The target is a DSBA-like thioredoxin domain-containing protein from Alicyclobacillaceae, with the sequence: MSGLRYHFDYACPWCYIGAHTIRELAKEGVEIKYKVWKMPPNANPPEKPEGYREAAGVRLKELREETGIRVSSPVQSDTVPALIATKVAEQFGAAASYVEAVYRAHWAEKQDISDRDVLVQLAESVGLNGADFRQALESDAGRAAYETDLQQAADENLDTIPDYVNRADASKRLLIHHFDDMPTLEQLRELAR

The starting binder is a 63-residue minibinder: GLKFKSEEEAEEFKHEVKEFLYFSEYGDPDDEEYNKLYKYYQKLYPQVKEYLKELRKKKRRRR

Modelled complex:
């Protein structure tokens, strides 16, 4: 297994859905590299079809009933603090659990993920020392890692998320422009080869 | 209307609104406040674009 890198932002509800499937793949022992993303000012993603937002809402309700994944409209907030905090959690070896915690806080629990105290509490919830985490947030290392992830996405001309990429072969990739194209666990297992 | 301290501030706000509209993919019979925010941002986006267009016209004339 070559594993996957998964490009995401907490602003994207389909990245929240995708993260659940990625977590299941990781539990099978597949290596996952979490890559944060923020829409660049020059991004030109394809326009979504007429009625897309309404249809996506219906689909999210169906997924709640089918899977038990809780989805609600989040508190509108700047996701950059959470994206940086995710890279700090990665430095402590907790990227996967932290991503899960932040997504749940945002999309299921209506917590303000731009709030540093919230982000530290989430780190504690996944077993990290809160004081060490807060101190690390004050250093440049998390922001530097965040900028590195954004640079990689820019070099590869990423215009939307989620994006799933084989870690050994970047031509093996699923860049998702429509919720109907969200991959199954089996499709991701095959992509990870 | 809309007022910003700088062209940079207006561009940052325009980007926030674009990003929100692009990723705000919820159907919500029960979240009236979020739907209201979405509709507000739909109206706001063309206004921010027009503000920036007019600001750039002014800068060319001052040269």
């Amino acid at each position: 297994m070559s594993g996957l890198r998964y490009h995401f932002d907490y602003a994207c509800p389909w990245c929240y859905i995708g993260a659940h499937t990625i977590r299941e793949l990781a539990k099978e022992g597949v290596e996952i590299k979490y890559k944060v993303w923020k829409m660049p000012p020059n991004a030109n993603p394809p326009e979504k079809p007429e009625g897309y937002r309404e249809a996506a809402g219906v689909r999210l309700k169906e997924l709640r009933e089918e899977t038990g994944i809780r989805v609600s409209s989040p508190v509108q907030s700047d996701t950059v603090p959470a994206l940086i905090a995710t890279k700090v959690a990665e430095q402590f070896g907790a990227a996967a659990s932290y991503v899960e915690a932040v997504y749940r806080a945002h999309w299921a629990e209506k917590q303000d993920i731009s709030d540093r105290d919230v982000l530290v509490q989430l780190a504690e919830s996944v077993g990290l020392n809160g004081a060490d985490f807060r101190q690390a947030l004050e250093s440049d290392a998390g922001r530097a890692a965040y900028e590195t992830d954004l640079q990689q996405a820019a070099d590869e001309n990423l215009d939307t998320i989620p994006d799933y990429v084989n870690r050994a072969d970047a031509s093996k990739r699923l860049l998702i422009h429509h919720f109907d194209d969200m991959p199954t666990l089996e499709q991701l297992r095959e992509l990870a080869r | 209307g809309l007022k910003f301290k700088s062209e940079e501030e207006a561009e940052e706000f325009k980007h926030e609104v674009k990003e929100f509209l692009y990723f705000s993919e919820y159907g919500d019979p029960d979240d009236e406040e979020y739907n209201k925010l979405y509709k507000y941002y739909q109206k706001l986006y063309p206004q921010v674009k027009e503000y920036l267009k007019e600001l750039r016209k002014k800068k060319r004339r001052r040269r």

The site is built largely from target loops, including D9 to C12, W37 to K48, R70 to Q76, T160 and I161, along with helical residues such as Y52 and R53. The binder meets it with its first helix (H15 to F23), the following loop and part of its second helix. All structures and binding effects here are computed, not measured in a laboratory.

## Trial 1: positions 24 and 25

With S to E at position 24 and E to L at position 25, the binder's predicted hold stays about the same. E24 rests against target R53 but loses serine's backbone hydrogen bond to it. L25 gives up glutamate's salt bridge to target K48 and hydrogen bond to W14, and only grazes the surface. These polar contacts may be dispensable, or the changes may offset each other. The starting design stays.

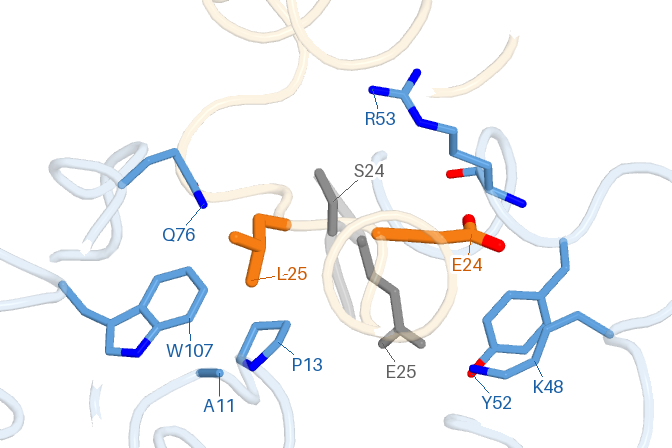
Replacements S24E and E25L near target K48, Y52 and R53, with old side chains gray, new ones orange and target residues blue. In every panel, a dashed line is a polar contact in that particular model; a bond that most other predictions lack is treated as absent in the text.

## Trial 2: positions 19 and 23

For E to D at position 19 with F to Y at position 23, estimated affinity is lower than that of the best design so far. The shorter D19 keeps the salt bridge to target K38 but no longer packs against K38 or M39. Y23 brings a hydroxyl into a mostly nonpolar patch and loses target W37. Either could be costly, and neither is kept.

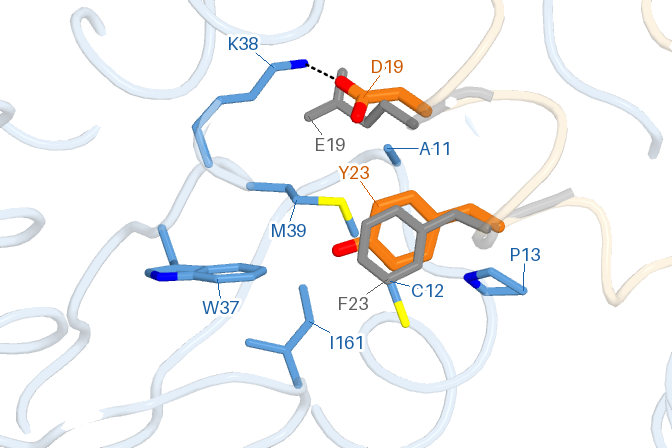
Replacements E19D and F23Y with target A11, C12, W37, K38, M39 and I161.

## Trial 3: positions 23 and 31

Replacing F with K at position 23 and D with I at position 31 brings a steep predicted decline. The variant has no reliable modelled placement, so its contacts cannot be read. Plausibly, charged lysine suits the patch at target A11, C12 and I161 poorly, while isoleucine cannot replace aspartate's bonds to target S73 and K110. Both are dropped.

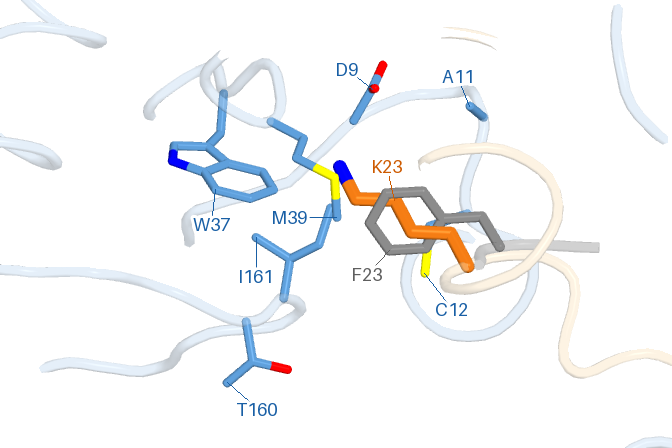
Replacement F23K with target A11, C12, W37, M39 and I161.

## Trial 4: positions 20 and 24

Judged against the best design so far, F to Y at position 20 with S to N at position 24 gives a firmer predicted hold. Y20 touches target Q76 less than phenylalanine does, and N24 preserves the backbone bond to target R53. The gain may arise nearby, where binder K18 and Y22 acquire hydrogen bonds to the backbone of target P41 and I161, respectively. Both replacements carry forward.

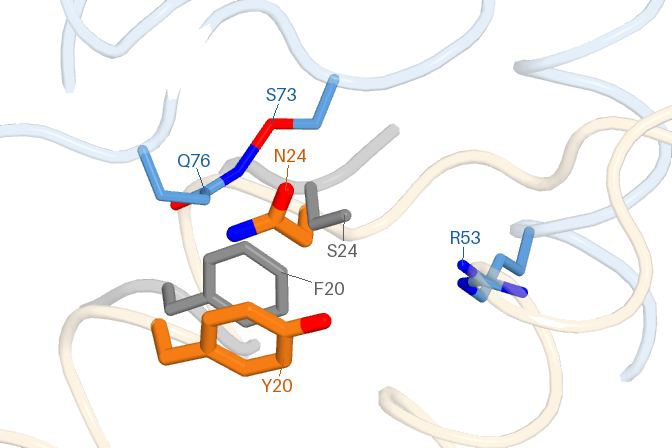
Replacements F20Y and S24N with target R53, S73 and Q76.

## Trial 5: positions 14 and 27

The model says K to Y at position 14 with G to P at position 27 weakens the interface. Neither side chain at 14 makes steady contact with the target. Proline, lacking an amide hydrogen, trades glycine's backbone bond with target R53 for packing against it. Binder Y22 also loses its bond to target I161. The cause cannot be isolated, and the pair is set aside.

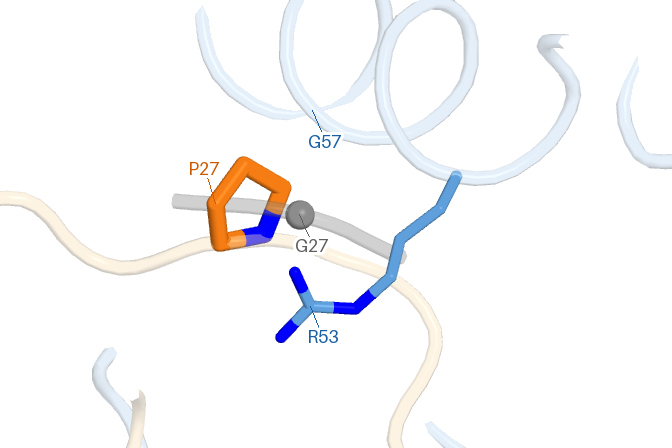
Replacement G27P with target R53 and G57.

## Trial 6: positions 22 and 38

Y to Q at position 22 with Y to E at position 38 is expected to reduce binding greatly. Q22 still lies against target M39 and P45, but bonds to T160 instead of the I161 backbone. E38 gains a salt bridge with target R53, which apparently cannot make up for what the two tyrosines provide. Neither is kept.

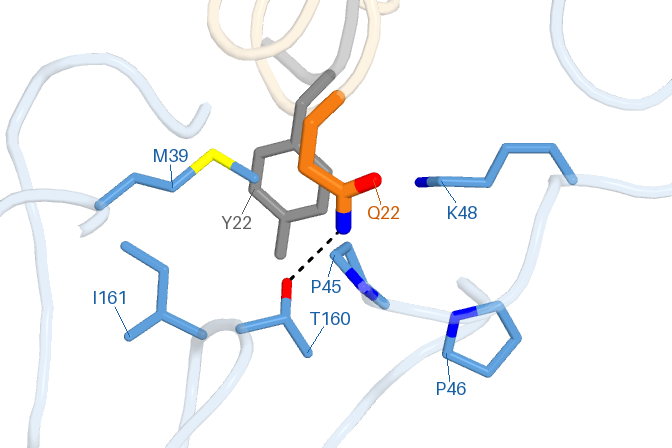
Replacement Y22Q with target M39, P45, T160 and I161.

## Trial 7: positions 18 and 25

Given K to V at position 18 and E to L at position 25, the predicted hold loosens sharply. Lysine hydrogen-bonds to the backbone of target P41 and A43, whereas valine merely rests on P45. L25 packs against target K48, Y52 and R53 without a salt bridge. Since trial 1 tolerates L25, albeit in another background, position 18 is the likelier cause. Both are discarded.

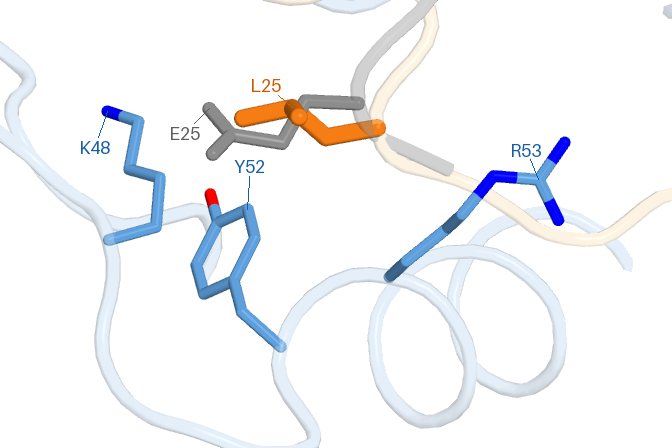
Replacement E25L with target K48, Y52 and R53.

## Trial 8: positions 22 and 25

With Y to R at position 22 and E to Q at position 25, estimated affinity falls far below that of the best design so far. R22 loses the bond to target I161 and puts a positive charge near target K48, just as Q25 removes the salt bridge to that lysine. The two changes may compound each other electrostatically. Neither is kept.

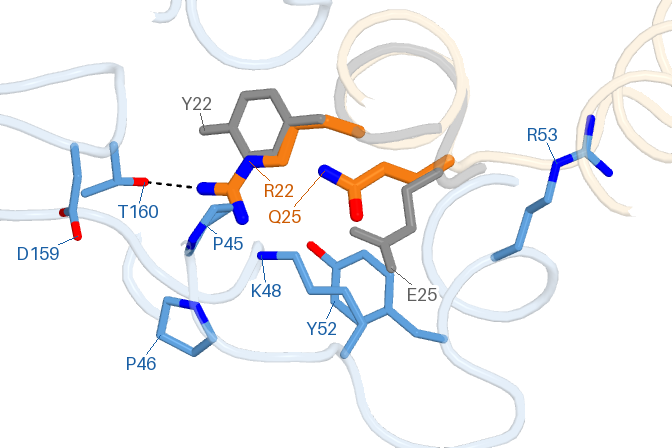
Replacements Y22R and E25Q with target P45, K48, Y52 and T160.

## Trial 9: positions 15 and 26

H to V at position 15 with Y to W at position 26 is predicted to cause a decline. V15 retains contact with target P41 but loses P40 and M39, including histidine's hydrogen bond to the M39 backbone. W26 keeps most of tyrosine's contacts, exchanging target V71 for S73. The histidine looks like the greater loss, though this is not isolated. Both are dropped.

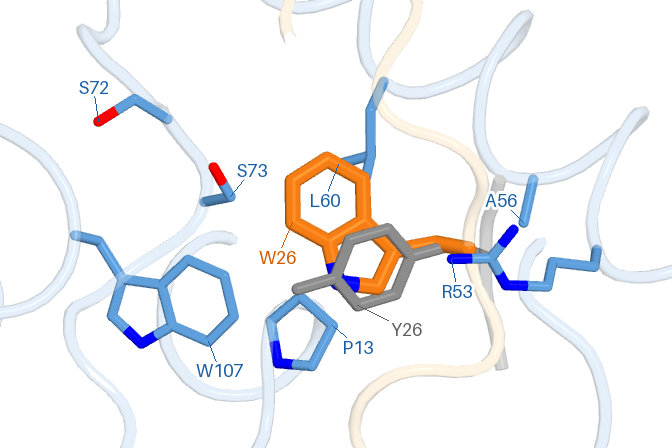
Replacement Y26W with target P13, R53, A56, L60, S73 and W107.

## Trial 10: positions 19 and 28

Against the best design so far, E to Q at position 19 with D to A at position 28 gives a much looser modelled hold. Q19 removes a like charge beside target D9 and bonds to the M39 backbone, but forfeits the K38 salt bridge. A28 loses aspartate's hydrogen bond to target S72 and its packing there. Either acid may matter, and both stay in place.

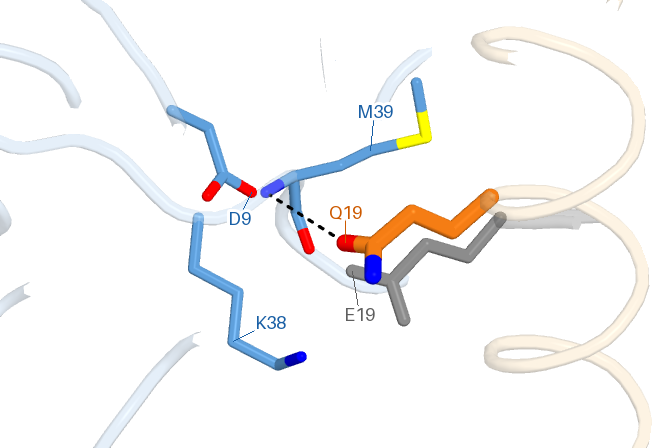
Replacement E19Q with target D9, K38 and M39.

## Trial 11: positions 27 and 31

According to the model, G to P at position 27 with D to N at position 31 strengthens the interface. P27 trades the backbone bond with target R53 for packing against R53 and G57. N31 bonds to target S73, where aspartate bonds to S72, and binder D28 also gains a hold on S73. Proline may stiffen the loop usefully, but its different outcome in trial 5 shows that the accompanying replacement matters. Both carry forward.

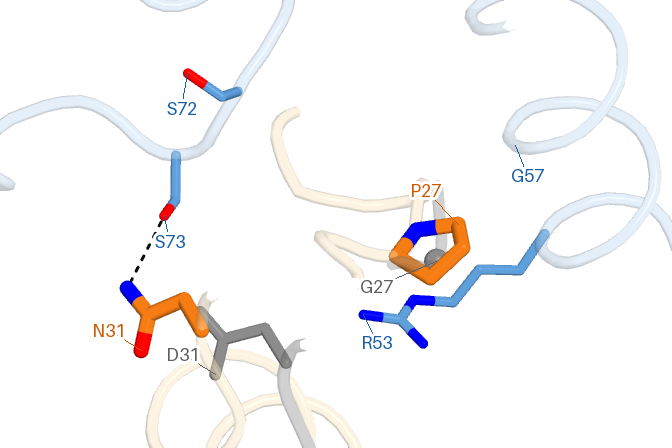
Replacements G27P and D31N with target R53, G57, S72 and S73.

## Trial 12: positions 30 and 38

The expected effect of D to W at position 30 with Y to W at position 38 is a large reduction in binding. W30 exchanges a salt bridge with target R70 for packing against R64, while W38 lies against target R53 as tyrosine does. The lost charge pair is the most visible explanation, though the added bulk may contribute. Neither is kept.

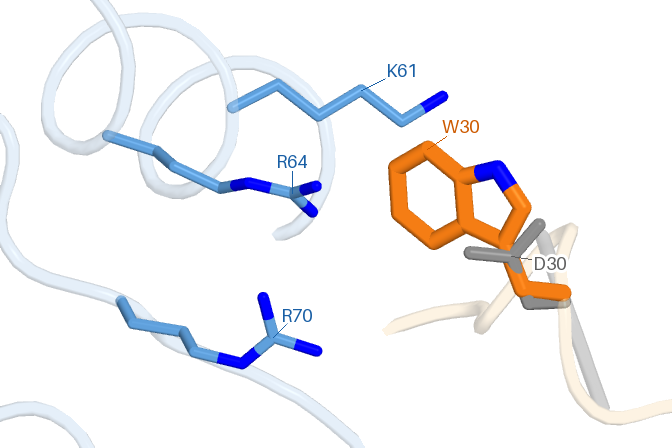
Replacement D30W with target K61, R64 and R70.

## Trial 13: positions 15 and 28

With H to V at position 15 and D to S at position 28, the hold is predicted to loosen greatly. V15 again loses target M39. S28 hardly reaches target S73, whereas aspartate bonds to both its side chain and backbone. Binder D30 also loses its salt bridge to target R70, suggesting that D28 helps position the loop. Both are discarded.

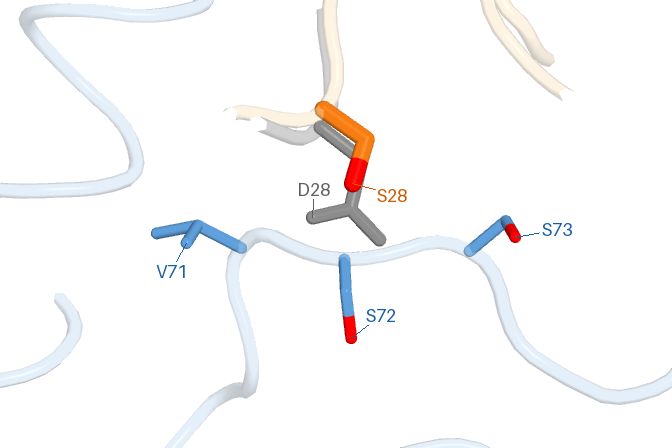
Replacement D28S with target V71, S72 and S73.

## Trial 14: positions 22 and 38

For Y to I at position 22 with Y to Q at position 38, estimated affinity is far lower than that of the best design so far. I22 keeps target M39 and P45 but loses T160 and the bond to I161. Q38 only brushes target R53. Smaller side chains seem unable to match the tyrosines' reach, and neither is kept.

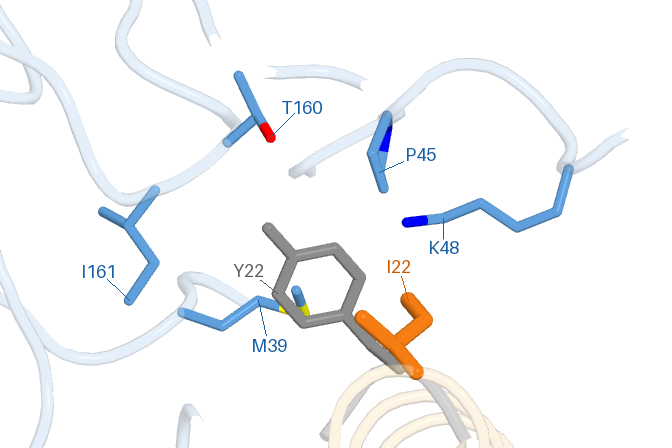
Replacement Y22I with target M39, P45, T160 and I161.

## Trial 15: positions 22 and 23

Y to F at position 22 with F to W at position 23 brings a large predicted decline. F22 still packs against target M39 and P45, but has no hydroxyl to bond to the I161 backbone. W23 keeps target A11, C12 and I161, exchanging D9 for M39. The missing hydroxyl or crowding by the larger ring could be responsible. Both are dropped.

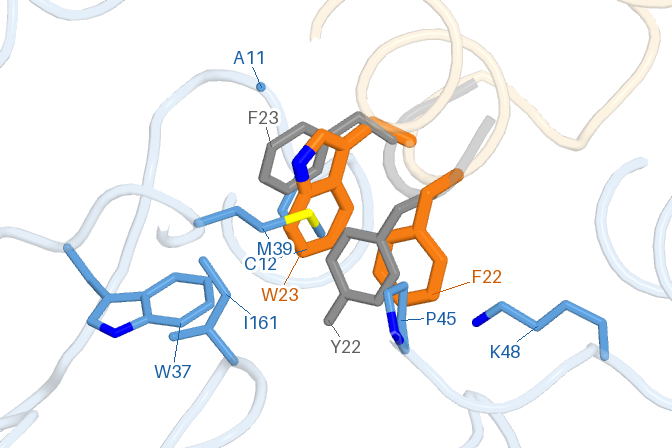
Replacements Y22F and F23W with target A11, C12, M39, P45 and I161.

## Trial 16: positions 19 and 27

Compared with the best design so far, E to Y at position 19 with P to Y at position 27 has a looser predicted hold. Y19 bonds to target D9 and T79 but loses the K38 salt bridge. Y27 regains the backbone bond with target R53 and loses G57. Binder Y22 shifts its bond from target I161 to T160. The new bonds apparently do not cover the losses, and neither replacement is kept.

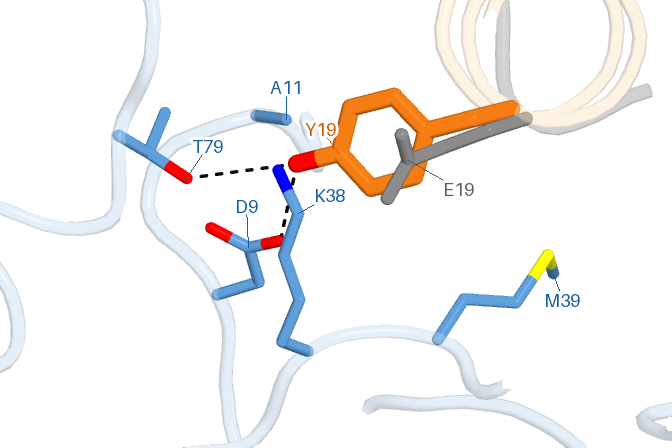
Replacement E19Y with target D9, A11, K38, M39 and T79.

## Trial 17: positions 19 and 35

The model has E to D at position 19 with N to V at position 35 weakening the interface severely. D19 keeps the salt bridge to target K38, but it loses contact with M39, as do the packing surfaces of binder H15 and K18. V35 gives up only a faint contact with target R53. Together with trial 2, this suggests that glutamate's length matters. Both are discarded.

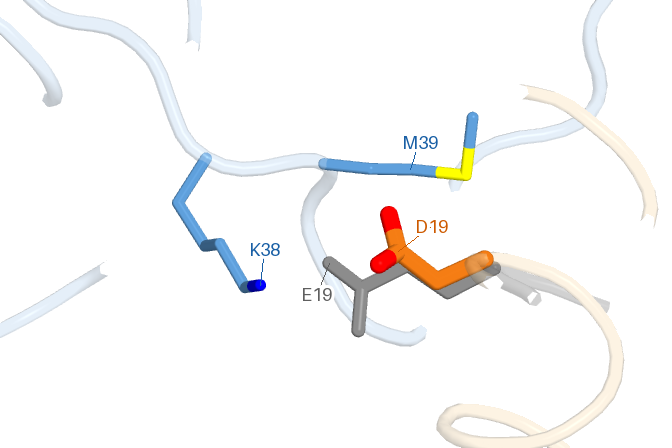
Replacement E19D with target K38 and M39.

## Trial 18: positions 25 and 41

E to S at position 25 with Y to K at position 41 is expected to improve binding. S25 touches only target Y52, giving up glutamate's packing against K48 and R53. Neither side chain at 41 contacts the target steadily, and binder H15 gains target P40. These contacts do not readily explain the gain. Both replacements are kept.

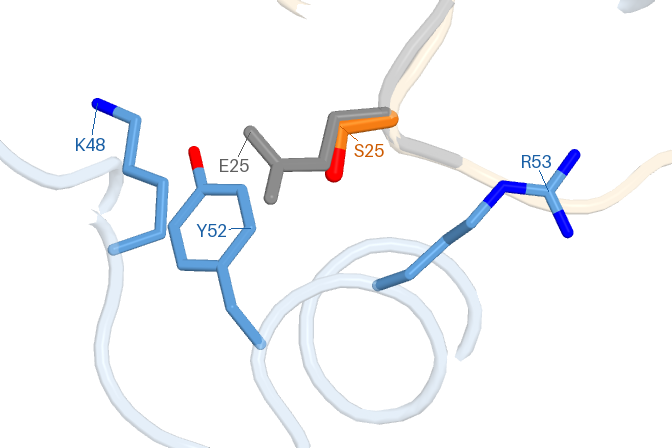
Replacement E25S with target K48, Y52 and R53.

## The resulting design

The best design overall combines the replacements from trials 4, 11 and 18. It is predicted to bind far better than the start, with a confidently modelled interface.

Its sequence is: GLKFKSEEEAEEFKHEVKEYLYFNSYPDPDNEEYNKLYKYKQKLYPQVKEYLKELRKKKRRRR

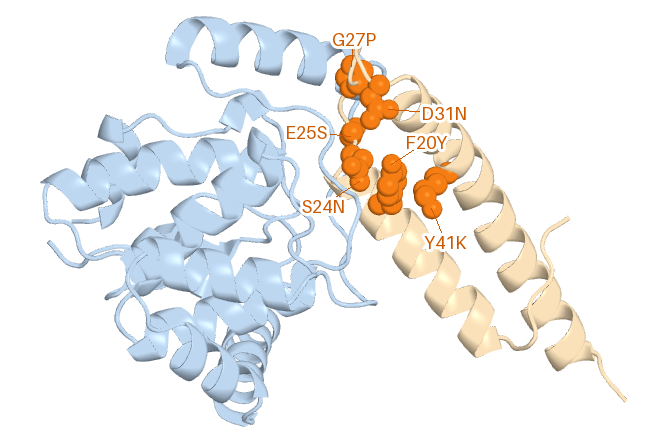
The final complex, with the target pale blue, the binder pale orange and side chains that differ from the start as orange spheres.

## What the target wants

Replacements come in pairs throughout, so preferences at single positions are inferences. On the binder's first helix, the predictions favor H15 and K18, whose polar side chains bond to the target backbone between M39 and A43. They favor glutamate at 19, which both pairs with target K38 and reaches M39. Position 22 suits tyrosine, with a ring for target M39 and P45 and a hydroxyl for the I161 backbone. Position 23 suits phenylalanine, against target A11, C12 and I161.

In the binder's loop, the predictions favor Y26 against target P13, L60 and W107, D28 bonded to target S73, and D30 paired with target R70. On the second helix, Y38 covers target R53. The room for improvement lies around these anchors, in Y20 with N24, P27 with N31, and S25 with K41.

The predictions argue against shortening or neutralizing the acid at 19, removing the acids at 28 and 30, putting valine at 15 or 18, and placing positive charge at 22 or 23. Even swaps between aromatic residues at 22, 23, 26 and 38 appear only in variants predicted to bind less well.